# Designing a minibinder against an Xre/MbcA/ParS-like antitoxin

The target is a protein from Pseudomonadota that contains an antitoxin Xre/MbcA/ParS-like toxin-binding domain, and the sequence used here may be only one domain of it. Its binding site is mostly helical and mixes nonpolar side chains with charged ones.

Target sequence: MQKMNLEDRIALTRAVVGLLDSWGVGAAGQIALLALPAGTRPGAVRQFRQNTAFPESEQVMERIEHLIGIADALRTSYPRNAHMGNIWMNRTNHRFDDRTPLAAMLEDGLGGIIAVRTHLDCAYDWYISGSDGASR

Starting binder, 78 residues: DRRRFRRRALALFEELLERRRRGDGDFDADFAEVERRFLRNAGREGRREFRSALAIFRFLVRLGLDVDPFIERRFEDD

Computed backbone of the complex, before any changes:
């Protein structure tokens, strides 16, 4: 409980799983991105999606914060069309060695997650400073 | 000073909650304004910390979740 009640923890958990679902991340990928404890089964993701809170781990919370930061950066970059963020996550990108940003995160772990977040933060600053990328 | 940083951040988050309670205006525009205002005076490390906190705050607020436990955990006594 630690300051956030169980009901709110469950709602946060569901929202995070829903976010990762929207990016097309399967159960094993979600377990890896969230740094859930070793031995976590794919079936646990179904439980998290429905009515079970994530374990209270600083590592899991750090992962959640980064993933939310990525989601926030995507929504800020594509404010008119939230679906564009999902497309971006699944489109190959030269900045990630011609991998999708999602593949970079799954393969490179926390370093990949931070790299994606850093790229999005820089790209947003570029767009708001007068880029010609306003075709959205 | 981290205590001044925390007081400033808390004041801005409370301003955002009040604007939301009034129910008028563009919620995303309010967040962008607050972020810009805070970042004008922040150093590099403070900017990153604030942006991270704001992203989570915004996420919780949109879900209708209680932000106080998150704020207390993150900005209480370091």
């Amino acid at each position: 409980m630690q300051k956030m009640n169980l009901e709110d923890r469950i709602a946060l958990t569901r929202a995070v799983v829903g976010l990762l679902d929207s990016w097309g991340v399967g159960a094993a990928g979600q377990i890896a991105l969230l740094a859930l404890p070793a031995g976590t089964r794919p079936g646990a993701v179904r439980q998290f999606r429905q009515n079970t809170a994530f374990p209270e781990s600083e590592q899991v919370m750090e992962r959640i914060e980064h993933l939310i930061g990525i989601a926030d950066a995507l929504r800020t970059s594509y404010p008119r069309n939230a679906h564009m963020g999902n497309i971006w996550m699944n489109r190959t990108n030269h900045r990630f060695d011609d991998r999708t940003p999602l593949a970079a995160m799954l393969e490179d772990g926390l370093g990949g997650i931070i790299a994606v977040r850093t790229h999005l933060d820089c790209a947003y600053d570029w767009y708001i400073s007068g880029s010609d990328g306003a075709s959205r | 000073d981290r205590r001044r940083f925390r007081r400033r951040a808390l004041a801005l988050f409370e301003e955002l909650l009040e604007r939301r309670r009034r129910g008028d205006g563009d919620f995303d525009a309010d967040f962008a304004e607050v972020e810009r205002r805070f970042l004008r005076n922040a150093g590099r490390e403070g900017r990153r910390e604030f942006r991270s906190a704001l992203a989570i705050f915004r996420f919780l607020v949109r879900l209708g979740l209680d932000v106080d436990p998150f704020i207390e955990r993150r900005f209480e006594d370091d």

On the target, Ala11, Leu12, Ala15, Val16 and Ile68 offer a hydrophobic patch, while Asp8, Glu65, Asp72, Arg75 and Asp121 supply charges. The starting binder meets this surface mainly with helix 3, the following loop and helix 4.

Each round applies one or more changes to the best binder so far, which we call the baseline. All structures and outcomes here come from computer prediction, and none from a laboratory measurement.

## Helix 3 and the following loop

Round 1 is Arg58Leu, and the predicted outcome is a loss of affinity. Binder Arg58, in helix 3, forms a salt bridge with target Asp72, though it also lies near the like charge of target Arg75. Leucine hardly reaches either. New contacts appear elsewhere, including binder Phe59 against target Val16, but the salt bridge seems to be worth more than these and any relief from repulsion. The baseline keeps arginine.

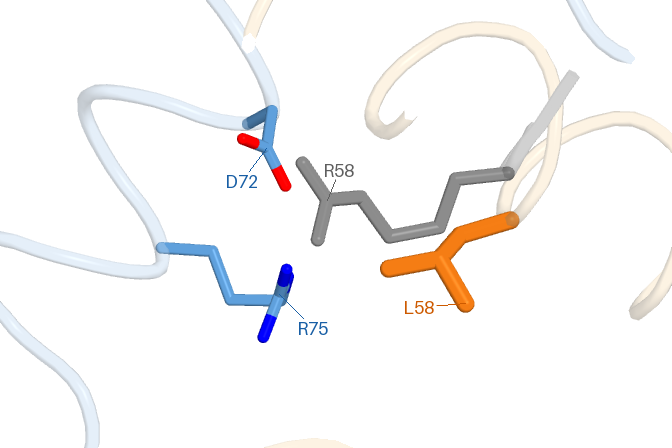
Arg58Leu beside target Asp72 and Arg75, with the old side chain in gray, the new one in orange and target residues in blue. Only one of the repeated predictions is pictured each time, with dashes for its possible hydrogen bonds; only those that persist from model to model count as bonds in the text.

In round 2, when it comes to Leu65Ile, predicted binding gets better. Either side chain at this loop position rests on target Asp8, Ala11 and Leu12, so the partners alone do not explain the gain. Isoleucine branches closer to the backbone and may fit the surface more snugly. Elsewhere, binder Arg58 now packs against target Arg75, and binder Arg62 no longer sits close to that positive charge. Ile65 joins the baseline.

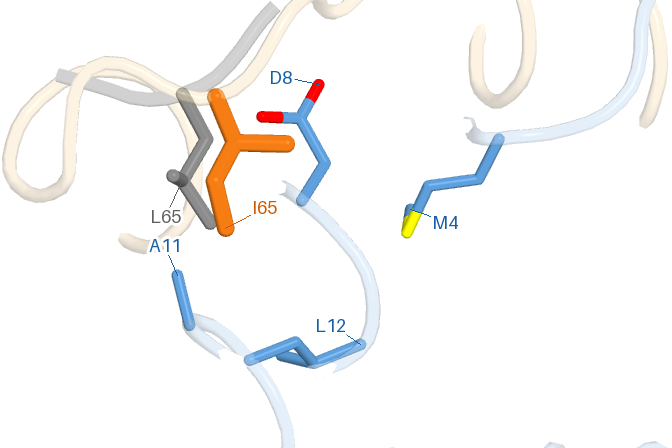
Leu65Ile with target Met4, Asp8, Ala11 and Leu12.

## The edge around helix 4

With Ala29Asp/Arg73Ser in round 3, the modelled complex seems just as tightly bound. Binder position 29, in helix 2, has no lasting contact with the target in either form. In helix 4, serine gives up the salt bridge from Arg73 to target Glu65, while binder Leu39 gains packing on target Tyr124. That bridge looks dispensable, although the changes could offset each other. Neither is kept.

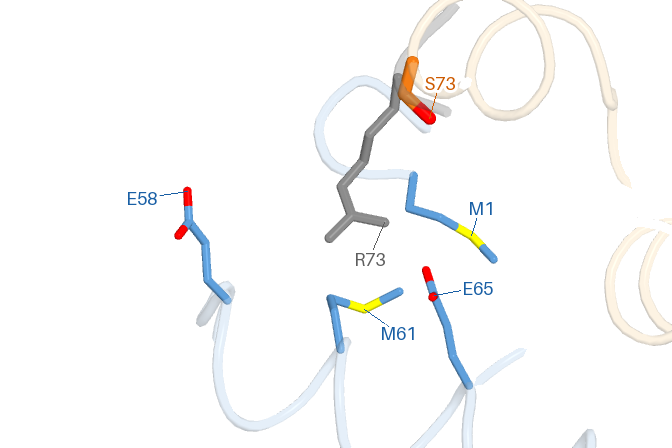
Arg73Ser with target Met1, Glu58, Met61 and Glu65.

Where Glu76Phe is made, in round 4, the binder's computed affinity is preserved. Neither glutamate nor phenylalanine at this loop position engages the target consistently, and a new contact from binder Glu72 to target Gln2 brings no evident benefit. An aromatic ring presumably needs a surface to lie against before it can help. The baseline stands.

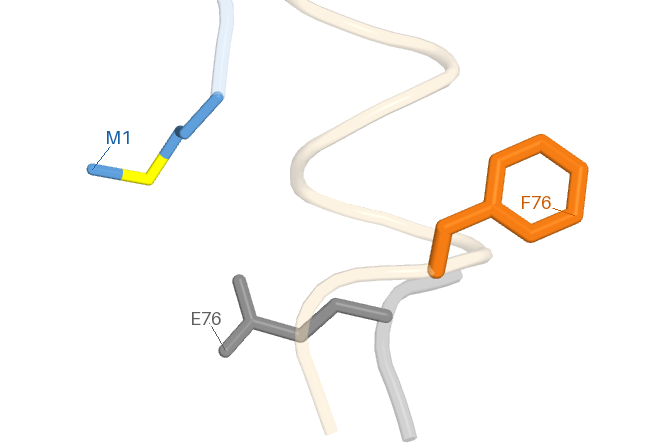
Glu76Phe with target Met1.

## The faces of helices 2 and 3

After Ile56Leu in round 5, the binder is predicted to hold the target more loosely than the baseline does. Binder Ile56, in helix 3, packs against target Glu65 and Ile68, whereas leucine keeps only Glu65. Binder Phe70 picks up target Met4 and Met61, apparently without making up the difference. The two isomers are equally large, which suggests that shape matters here. Isoleucine stays.

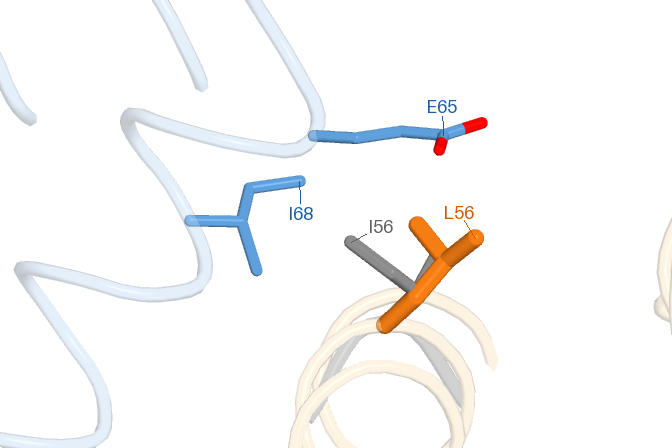
Ile56Leu with target Glu65 and Ile68.

Carrying Phe27Leu/Glu35Arg/Leu60Tyr/Leu63Ala in round 6, the binder is expected to bind better than the baseline. In helix 2, position 27 remains out of steady contact. Binder Glu35 only grazes target Tyr124, but arginine packs against it and forms a salt bridge with target Asp72, replacing a like charge with a complementary one. In helix 3, Tyr60 reaches target Met4 and Leu12, where leucine merely brushed Leu12. Ala63 gives up leucine's packing on target Ala15.

Other binder residues adjust too: Asp28 pairs with target Arg75, Arg58 hydrogen-bonds to target Thr76, and Phe59 adds target Val16, while Arg51 and Pro69 lose some packing. No single change can be given the credit, and all four enter the baseline.

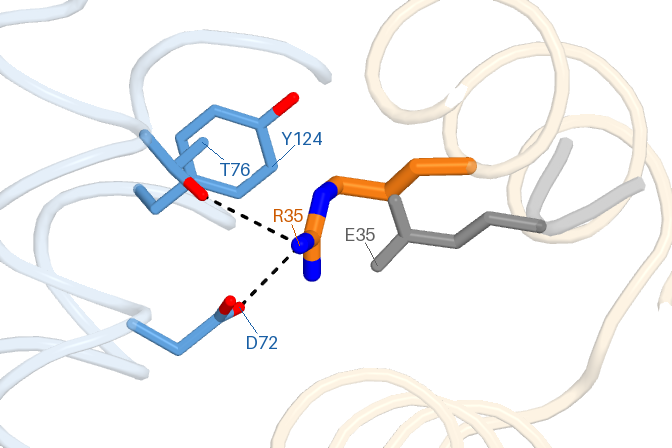
Glu35Arg with target Asp72, Thr76 and Tyr124.

For round 7, Asp28Ser/Phe59Ala/Gly64Ser/Arg74Tyr, the predicted outcome is a large loss of affinity. The variant cannot be placed reliably on the target, so we can reason only from what is removed. Binder Phe59, in helix 3, covers target Leu12, Ala15, Val16 and Ile68, far more than alanine could. Binder Asp28 and Arg74 form salt bridges with target Arg75 and Glu65, and the loop residue Gly64 skims target Asp8. Losing the ring is a plausible cause, but it is not tested alone. The set is discarded.

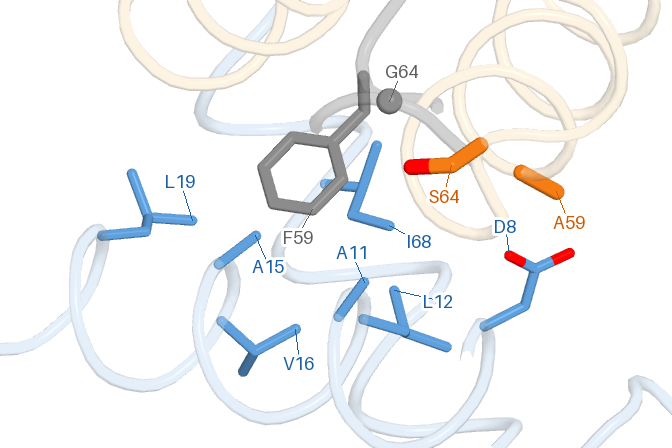
Phe59Ala and Gly64Ser, laid onto the earlier design's pose, with target Asp8, Ala11, Leu12, Ala15, Val16, Leu19 and Ile68.

When it comes to Ala55Pro in round 8, modelled binding gets worse. Both residues pack against target Asp72, but proline lacks the backbone hydrogen that a helix normally uses and may distort helix 3. Consistent with that, binder Arg58, one turn along, loses its salt bridge to target Asp72 and its hydrogen bond to target Thr76. Alanine is retained.

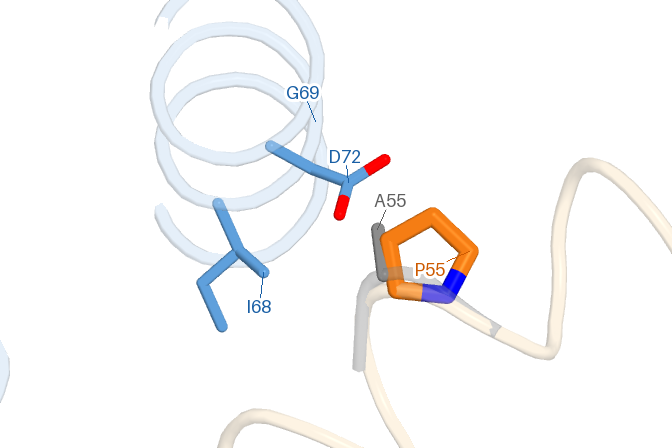
Ala55Pro with target Ile68, Gly69 and Asp72.

With Ile56Phe/Ala63Ser in round 9, the predicted complex seems far more loosely bound, and the binder adopts a different pose. Binder position 56 leaves target Glu65 for target Leu12, Ala15 and Ile68, the patch that Phe59 covers in the baseline. Binder position 63 moves from the fringe of target Ala11 and Ala15 to target Met1. The bulky ring may not fit the original arrangement, though the polar serine could also contribute. Both changes are dropped.

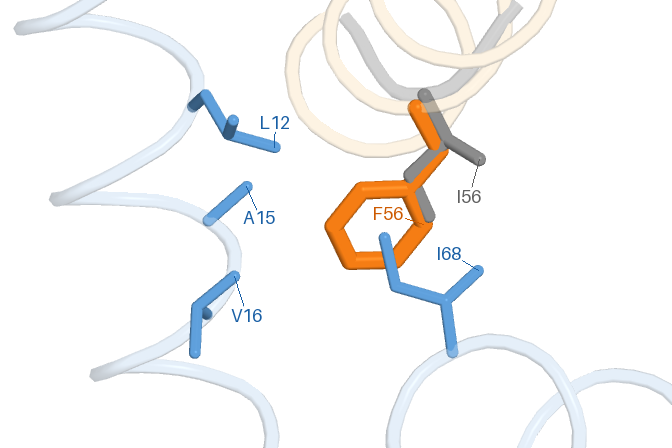
Ile56Phe with target Leu12, Ala15, Val16 and Ile68, the old binder laid onto the new pose.

## Outlying positions and the packed centre

Where Glu14Gln is made, in round 10, predicted affinity holds steady. This helix 1 position has no stable contact with the target before or after, so removing its charge probably goes unfelt at the interface. The baseline is unchanged.

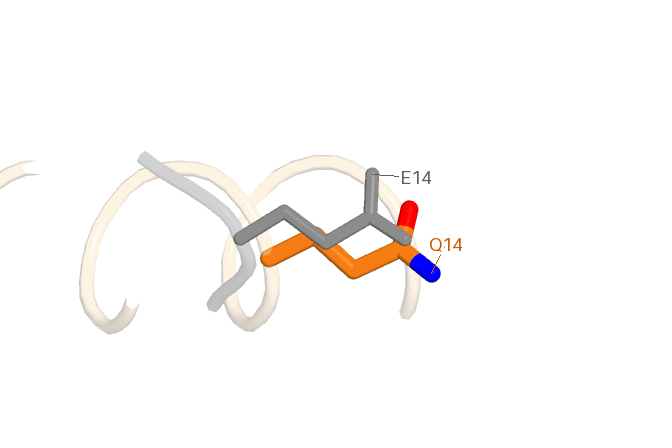
Glu14Gln, with no target residue close enough to be drawn.

After Phe13Leu/Arg62Asp in round 11, the binder is computed to hold on about as tightly as the baseline does. Position 13, in helix 1, stays clear of the target. At position 62 in helix 3, aspartate turns a like-charge encounter with target Arg75 into a salt bridge. Why this brings no gain is unclear from the contacts; one possibility is that the pairing barely repays the cost of displacing water. Neither change is adopted.

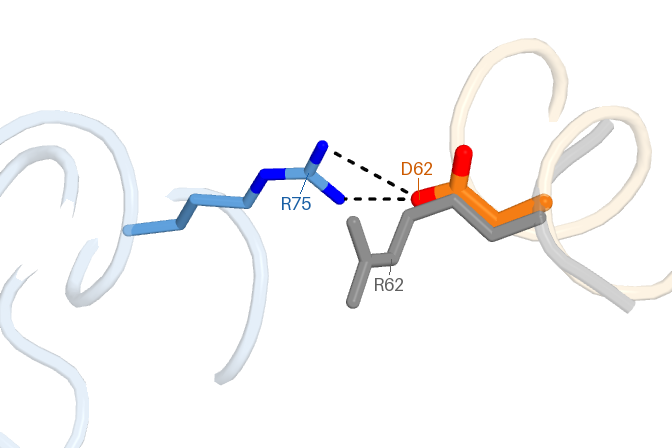
Arg62Asp with target Arg75.

Carrying Ala55Gly/Ile65Leu in round 12, the binder is predicted to bind far worse than the baseline, and its pose shifts. Glycine, which tends to loosen helices, only brushes target Ile68 and Asp72, where alanine packed against Asp72. Leu65 keeps target Asp8, Ala11 and Leu12 but loses target Met4, which Ile65 reaches in this baseline. Binder Asp66 also loses a backbone hydrogen bond with target Asp8. Round 2 suggests that returning to leucine explains part of the loss, but glycine's share is unknown. The pair is rejected.

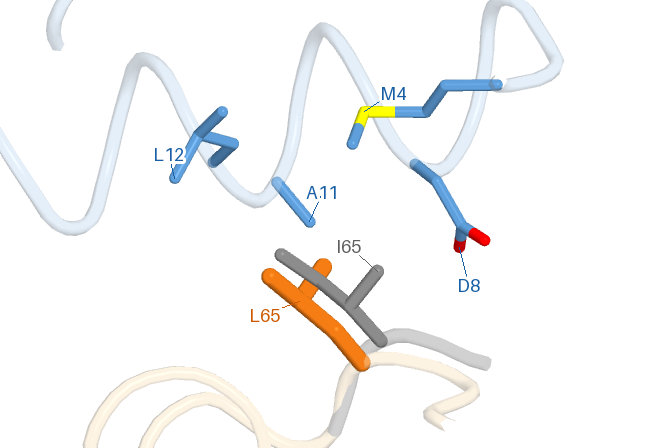
Ile65Leu with target Met4, Asp8, Ala11 and Leu12.

For round 13, Ala55Met/Ala63Ser, the prediction is a large loss of affinity, with no dependable pose to inspect. Binder Ala55 lies against target Asp72, where methionine may be too long to fit. Serine would put a hydroxyl near the nonpolar target Ala11 and Ala15. Ala63Ser also appears in round 9 but never alone, so either change could be responsible. Both alanines remain.

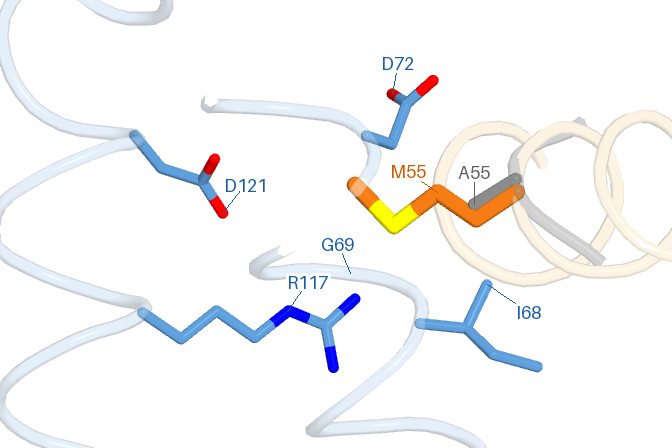
Ala55Met with target Ile68, Gly69, Asp72, Arg117 and Asp121.

When it comes to Pro69Ala in round 14, computed binding stays where it was. Neither residue at this helix 4 position makes a persistent target contact. The salt bridge from binder Arg74 to target Glu65 disappears at no apparent cost, echoing round 3. The baseline keeps proline.

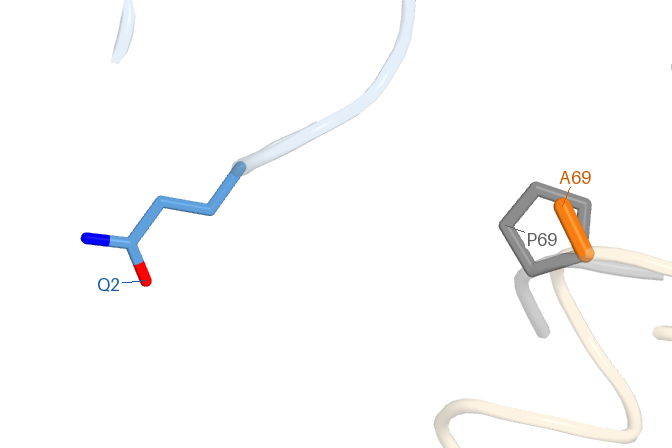
Pro69Ala with target Gln2.

## Around target Asp72

With Arg35Lys/Arg74His in round 15, the modelled complex seems more tightly bound. In helix 2, lysine preserves the salt bridge to target Asp72 and trades packing on target Tyr124 for packing and a hydrogen bond with target Thr76. Binder Arg58 loses its own bond to that threonine, and binder Tyr60 leaves target Leu12. In helix 4, His74 gives up the bridge to target Glu65 and makes no regular contact. Lysine's fit is an attractive explanation, but the two changes are not separated. Both enter the baseline.

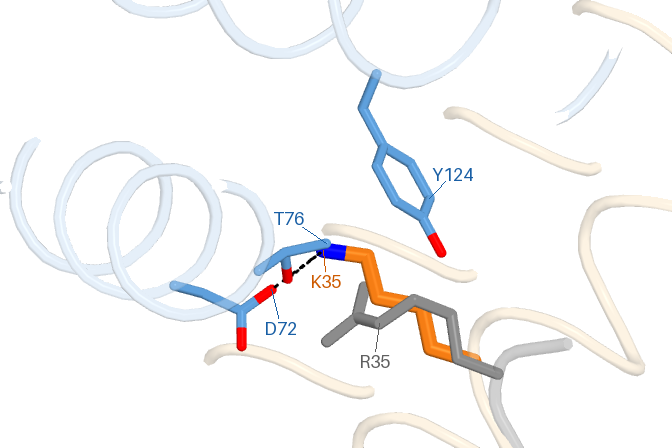
Arg35Lys with target Asp72, Thr76 and Tyr124.

Where Arg58Gln is made, in round 16, predicted affinity falls sharply. Binder Arg58 forms a salt bridge with target Asp72 and packs against target Arg75, while the shorter, neutral glutamine scarcely meets either. Binder Asp28 also loses packing on target Arg75, and gains by binder Arg51 and Tyr60 do not appear to compensate. Together with round 1, this suggests that the position needs arginine's charge and reach. The change is not kept.

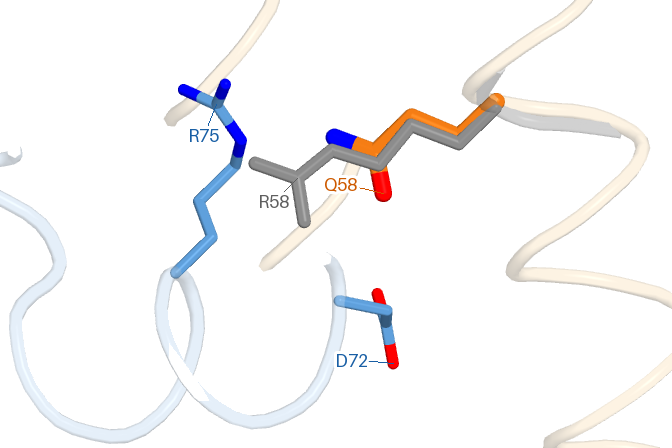
Arg58Gln with target Asp72 and Arg75.

## The whole interface

The best design is the baseline from round 15, which differs from the start by Phe27Leu/Glu35Lys/Leu60Tyr/Leu63Ala/Leu65Ile/Arg74His. It is predicted to bind far better than the starting binder, and its interface is modelled with confidence.

Final binder: DRRRFRRRALALFEELLERRRRGDGDLDADFAEVKRRFLRNAGREGRREFRSALAIFRFYVRAGIDVDPFIERHFEDD

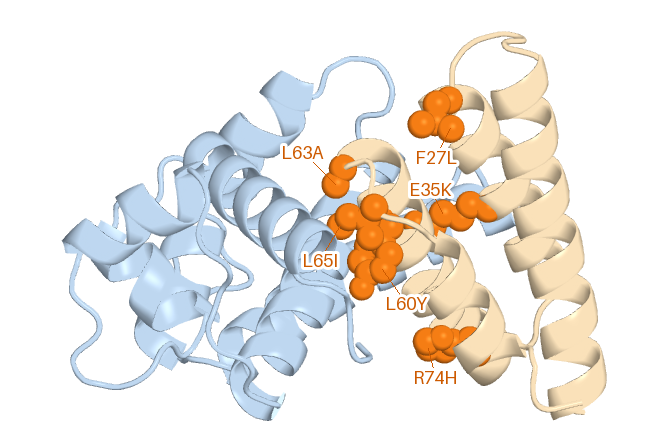
The final complex, with the target in pale blue, the binder in pale orange and side chains that differ from the start as orange spheres.

The predictions favor positive charge around target Asp72, from binder Arg58 and Lys35, with the clearest evidence for Arg58. They also favor isoleucine over leucine at binder positions 56 and 65, against target Glu65 and the target's Met4, Asp8, Ala11 and Leu12, respectively. Binder Phe59 covers the hydrophobic patch, with Tyr60 reaching target Met4, though neither is tested alone. The same caution applies to binder Asp28, paired with target Arg75, and to the unvaried Arg51, paired with target Asp121 and Asp125.

Binder position 55 appears to need a small, helix-friendly alanine. The predictions argue against proline there and against leucine or glutamine at 58. Less certainly, because they come in combinations, they argue against glycine or methionine at 55, phenylalanine at 56, alanine at 59 and serine at 63. Salt bridges from helix 4 to target Glu65 seem optional, so the designs these predictions favor put close hydrophobic packing and the charge pairing at target Asp72 first.